Interviewer: How does a binder grip helices where long, charged side chains sit among greasy ones, beside a loose chain end? That is the problem posed by this DUF6398 domain-containing protein from a Phycisphaerae bacterium.

The target is: MAAQPQIDERSCRESLERFFGDHPDTATQRRALKALRLLAACETPLRGKPEGWAAGIIYSLANQDRRACGVPGLLNSEVEALFGVSIGTIRKRAAQIERLLAV

The starting nanobody, numbered sequentially along its chain, is: QVQLQESGGGSVQAGGSLTLSCAASGYDTIYHLYGWFRQAPGKENEGVAAINLIFGRITYADSVKGRFTISRDNAKDTVYLRMNSLKPEDTAIYYCASGKSSGLDRDLYKYWGQGTQVTVSS

Designer: It has to cover the hydrocarbon without stranding polar groups. All structures and binding effects here come from a prediction model, not from laboratory measurement.

Interviewer: What about valine in place of Ile54 and tyrosine in place of Phe55 in CDR2, with valine in place of Gly103 in CDR3?

Designer: Predicted binding is stronger. Tyr55 keeps most of phenylalanine's contacts, including the target's Leu61 and Leu101, and adds a hydrogen bond to its Ser60. The smaller Val54 retains only the target's Ala35, while the binder's new Val103 meets the target's own Val103. No swap can take sole credit, and all three enter the baseline.

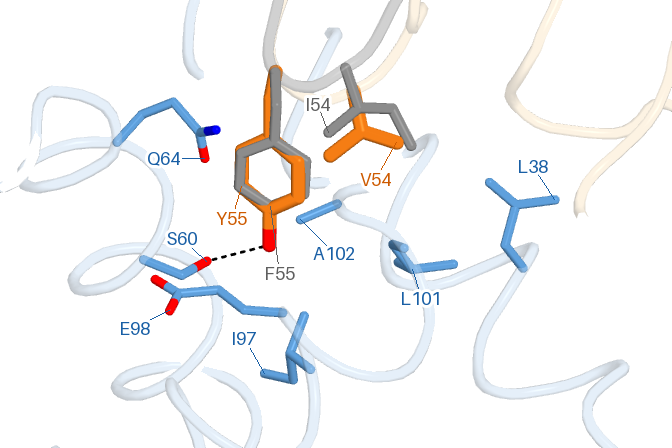
Tyrosine in place of Phe55 and valine in place of Ile54, with old side chains gray, new ones orange and target residues, including Ser60 and Leu101, blue. In every panel, a dashed line is a polar contact in that particular model; the text goes by what most predictions agree on, which may be fewer bonds.

Interviewer: And leucine in place of Ile30, in CDR1?

Designer: Expected affinity is essentially unchanged, so the baseline stays. Isoleucine grazes the target's Lys34 and Leu38, and leucine only Leu38. Such light contact probably cannot distinguish the isomers.

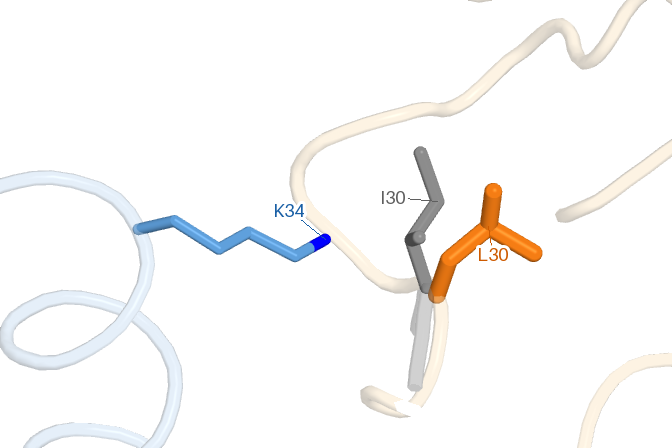
Leucine in place of Ile30, with the target's Lys34.

Interviewer: Tyrosine in place of His32, in the same loop?

Designer: That is expected to reduce affinity. Histidine lies against the target's Leu38 and Leu101 and hydrogen-bonds to the Leu101 backbone. Tyrosine keeps only Leu38, and the binder's Val54 and Asn74 lose contacts too. The longer ring seems unable to reproduce histidine's polar geometry.

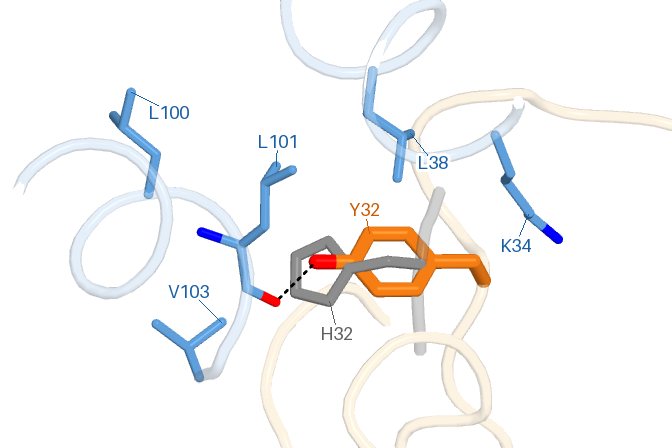
Tyrosine in place of His32, with the target's Lys34, Leu38 and Leu101.

Interviewer: Take isoleucine in place of Leu33, tyrosine in place of Asn52 and lysine in place of Tyr55.

Designer: This variant is far less likely to bind, by the model, which cannot place it reliably. In the baseline, Leu33 rests on the target's Val103, Asn52 hydrogen-bonds to the backbone of its Leu101 and Val103, and Tyr55 covers its Leu61. Disturbing any of these could be responsible.

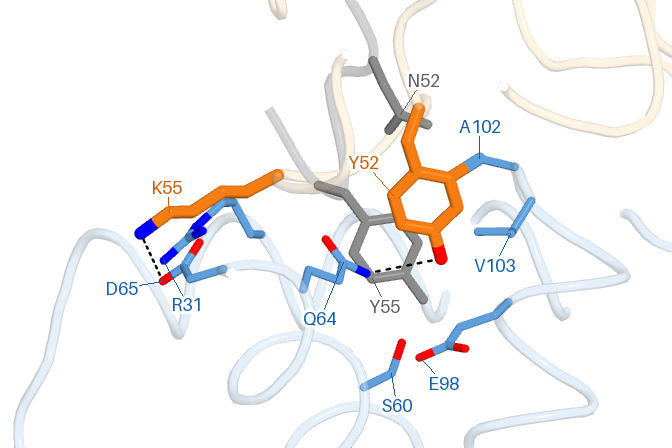
Lysine in place of Tyr55 and tyrosine in place of Asn52, with the target's Ser60, Gln64 and Val103.

Interviewer: How about phenylalanine in place of Tyr27, methionine in place of Leu33 and tyrosine in place of Val54?

Designer: Predicted binding is much weaker, with no dependable arrangement. Tyr27 only brushes the target's Arg37, whereas Leu33 and Val54 sit against its Val103 and Ala35. A large ring may not fit where valine does, but that swap is not isolated.

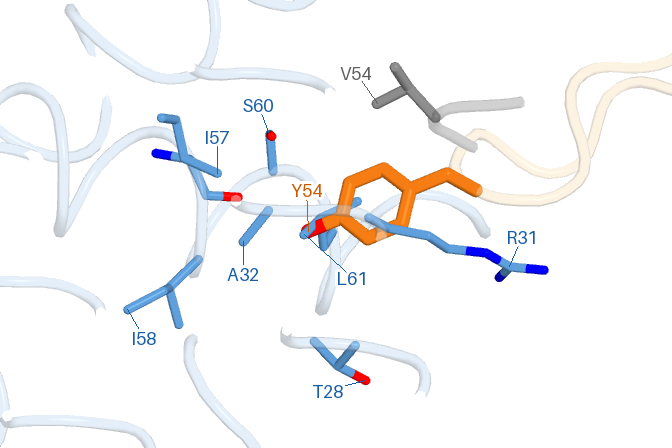
Tyrosine in place of Val54, laid onto the baseline pose, with the target's Arg31, Ser60 and Leu61.

Interviewer: What does leucine in place of Arg57, in CDR2, do?

Designer: It is expected to reduce affinity sharply, and the pose becomes uncertain. Arginine hydrogen-bonds to the backbone of the target's Ala102, which leucine's hydrocarbon side chain cannot do.

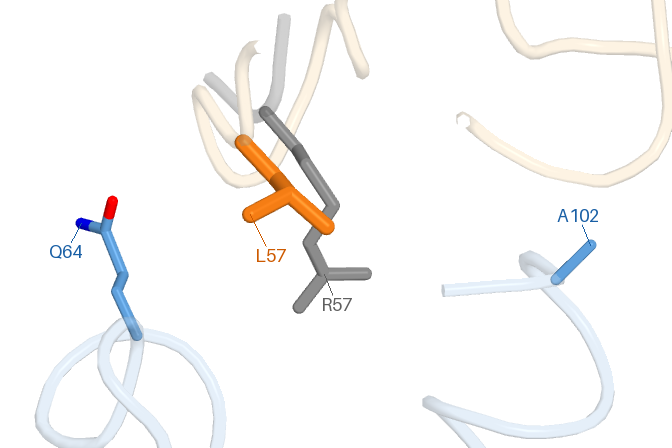
Leucine in place of Arg57, with the target's Gln64 and Ala102.

Interviewer: Consider methionine in place of Ile30, isoleucine in place of Val54 and isoleucine in place of Lys100.

Designer: By the model, binding is much less likely. Ile54 regains the target's Lys34 and Leu38, Met30 makes no lasting contact, and Ile100 skims the target's Val103 as lysine does. That target residue gains a hydrogen bond from the binder's Ser102, but loses one from Asn52 and its contact with the binder's Val103. These mixed changes don't explain so large a drop.

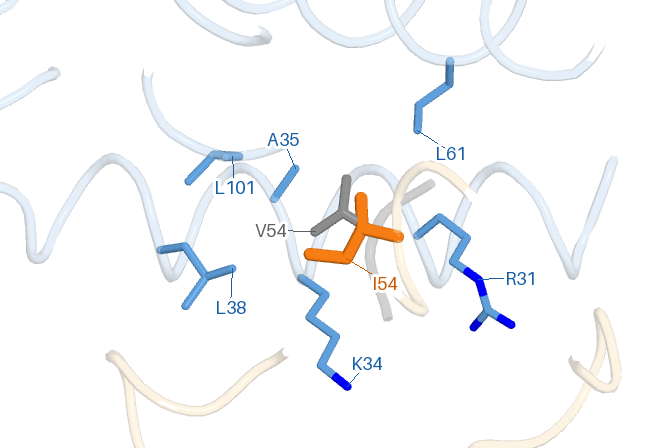
Isoleucine in place of Val54, with the target's Lys34, Ala35 and Leu38.

Interviewer: And tyrosine in place of Arg57?

Designer: Predicted binding is far weaker, and no trustworthy pose emerges. Tyrosine can donate a hydrogen bond, yet fares like leucine. I infer that reaching the target's Ala102 backbone takes arginine's flexible length, or perhaps its charge.

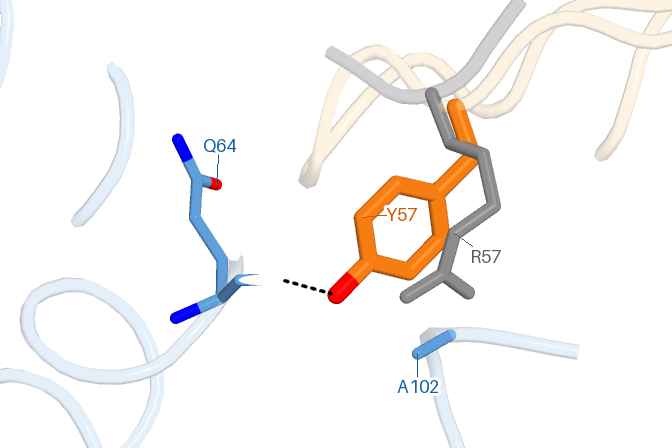
Tyrosine in place of Arg57, with the target's Gln64 and Ala102.

Interviewer: What happens with alanine in place of Tyr55?

Designer: The swap is expected to reduce affinity greatly, leaving the complex ill-defined. A methyl group can neither hydrogen-bond to the target's Ser60 nor span its Leu61, Gln64, Leu101 and Ala102. This lone swap suggests the ring is an anchor.

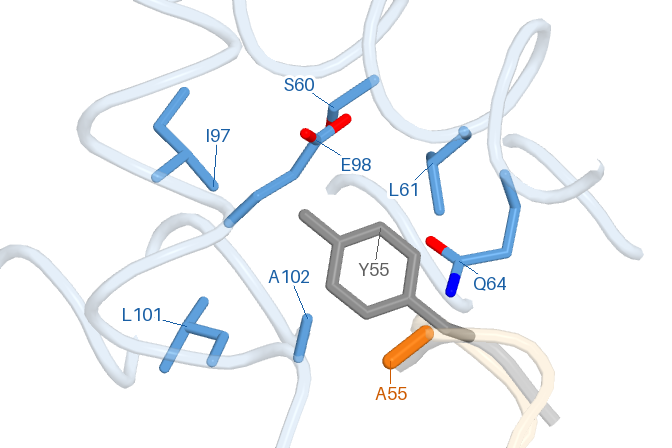
Alanine in place of Tyr55, laid onto the baseline pose, with the target's Ser60, Leu61 and Leu101.

Interviewer: Isoleucine in place of Tyr31, in CDR1?

Designer: This is expected to enhance affinity, and it joins the baseline. Tyrosine only skirts the target's Lys34 and Leu38, while Ile31 hydrogen-bonds to Lys34 through its own backbone. The smaller side chain may let the loop settle closer. The target's Val103 also trades contact with the binder's Val103 for a hydrogen bond from Ser102.

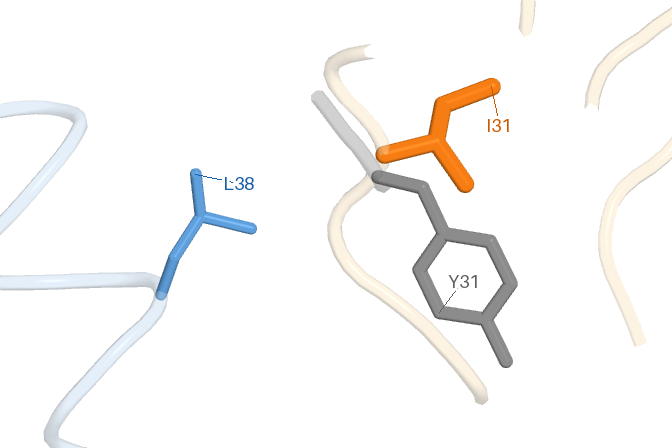
Isoleucine in place of Tyr31, with the target's Leu38.

Interviewer: Suppose we have methionine in place of His32, leucine in place of Asn52 and phenylalanine in place of Ser101.

Designer: The variant is much less likely to bind, by the model, and finds no convincing position. His32 and Asn52 both hydrogen-bond to the target's Leu101 backbone, and neither greasy replacement can take over. That is a plausible cause, though added bulk at the binder's position 101, near the target's Val103, may contribute.

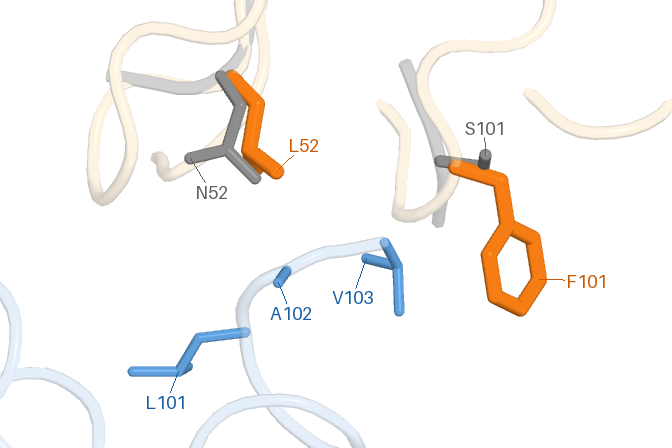
Phenylalanine in place of Ser101 and leucine in place of Asn52, laid onto the baseline pose, with the target's Leu101, Ala102 and Val103.

Interviewer: How does glutamate in place of Thr29, in CDR1, fare?

Designer: Predicted binding is weaker. Threonine has no stable contact, and glutamate merely grazes the target's Leu38, finding no salt bridge despite the basic site. His32 loses its packing with the target's Leu101, and Val54 with its Ala35, so the charge may nudge the loops aside.

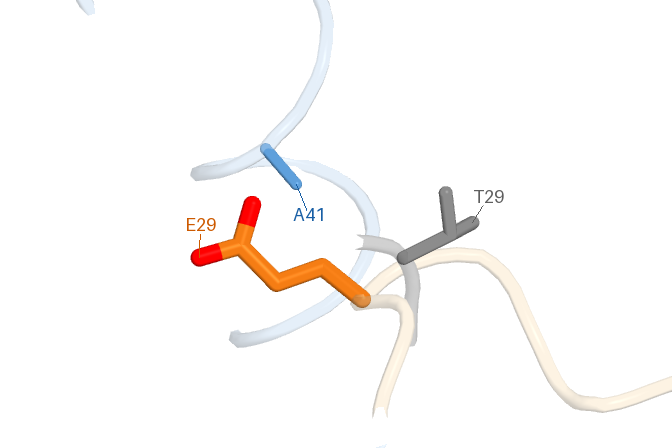
Glutamate in place of Thr29, with the target's Ala41.

Interviewer: And glycine in place of Ser102, in CDR3?

Designer: It is expected to reduce affinity substantially. Serine's hydrogen bond to the backbone of the target's Val103 disappears, and glycine makes no lasting contact. The salt bridge from framework Asp77 to the target's Lys34 goes too, suggesting that the whole binder shifts.

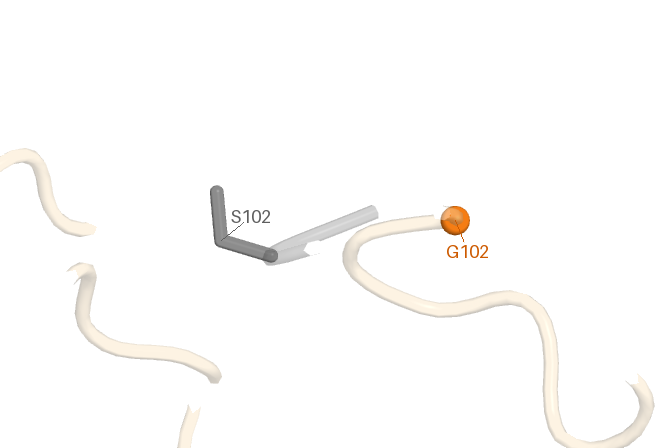
Glycine in place of Ser102, with the old binder laid onto the new pose and no target residue close enough to draw.

Interviewer: What of glutamine in place of Ile31, tryptophan in place of His32 and methionine in place of Tyr55?

Designer: Binding becomes far less likely, by the model, with no reliable placement. Tryptophan is much bulkier than the histidine beside the target's Leu38 and Leu101, and methionine lacks the ring and hydroxyl that meet its Leu61 and Ser60. Glutamine could in principle keep the backbone bond to its Lys34, but the effects cannot be separated.

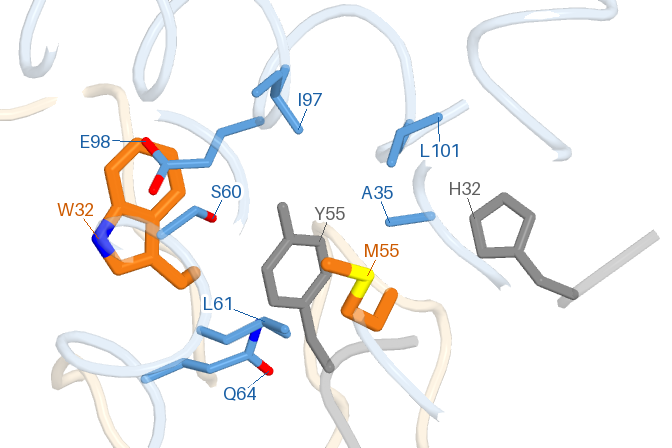
Methionine in place of Tyr55 and tryptophan in place of His32, with the target's Ser60, Leu61 and Leu101.

Interviewer: Leucine in place of Gly56, in CDR2?

Designer: Predicted binding is stronger, so the baseline takes this swap. Glycine hardly reaches the target's Gln64, while leucine lies against its Arg31. Arginine has a hydrocarbon stem beneath its charged tip, which probably suits a greasy neighbor.

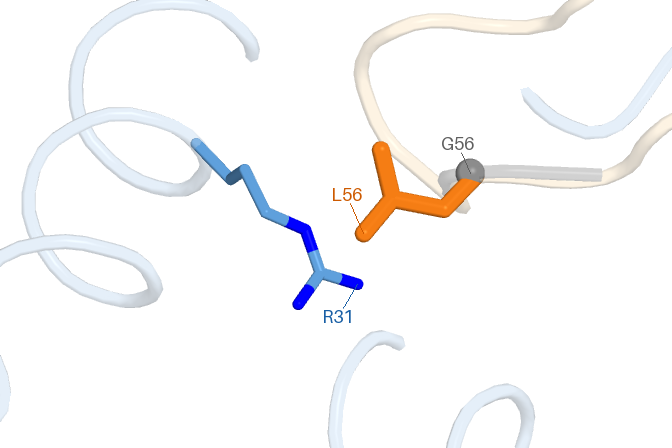
Leucine in place of Gly56, with the target's Arg31.

Interviewer: Then tyrosine in place of His32, phenylalanine in place of Leu33 and phenylalanine in place of Tyr55?

Designer: Together they are expected to reduce affinity severely, and the pose is unresolved. Phe55 lacks the hydroxyl for the target's Ser60, and Phe33 adds bulk where leucine meets its Val103. Tyr32 is already unfavorable alone and the starting design accommodates Phe55, so the hydroxyl cannot simply be blamed.

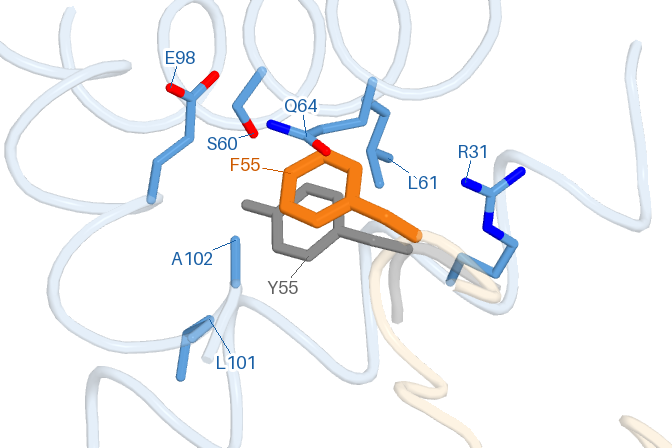
Phenylalanine in place of Tyr55, laid onto the baseline pose, with the target's Ser60, Leu61 and Leu101.

Interviewer: Which design comes out best overall?

Designer: The one carrying Ile31, Val54, Tyr55, Leu56 and Val103. Its predicted binding is far stronger than the start's, although the modelled interface is only moderately certain.

Its sequence is: QVQLQESGGGSVQAGGSLTLSCAASGYDTIIHLYGWFRQAPGKENEGVAAINLVYLRITYADSVKGRFTISRDNAKDTVYLRMNSLKPEDTAIYYCASGKSSVLDRDLYKYWGQGTQVTVSS

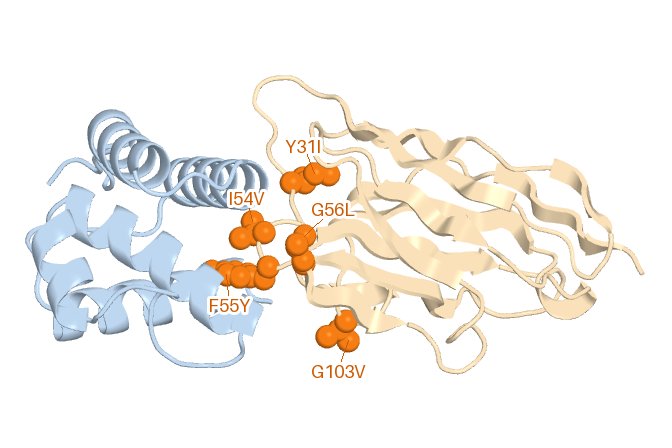
The whole final complex, with the target pale blue, the binder pale orange and side chains that differ from the start as orange spheres.

Interviewer: So what does this target want from a binder?

Designer: The predictions favor an aromatic anchor at binder position 55, with tyrosine covering the target's Leu61 and Leu101 and bonding to its Ser60. They favor polar partners for the backbone of the target's last three residues, supplied by the binder's His32, Asn52, Arg57 and Ser102. Around these, they favor aliphatic side chains: Ile31, Leu33, Val54 and Leu56, the last lying along the target's Arg31. The binder's Asp77 pairs with the target's Lys34.

They argue against stripping the ring from binder position 55, tyrosine at 32, leucine or tyrosine at 57, glycine at 102 and glutamate at 29. Large rings at 33, 52 and 54 are also suspect, though they appear only alongside other swaps.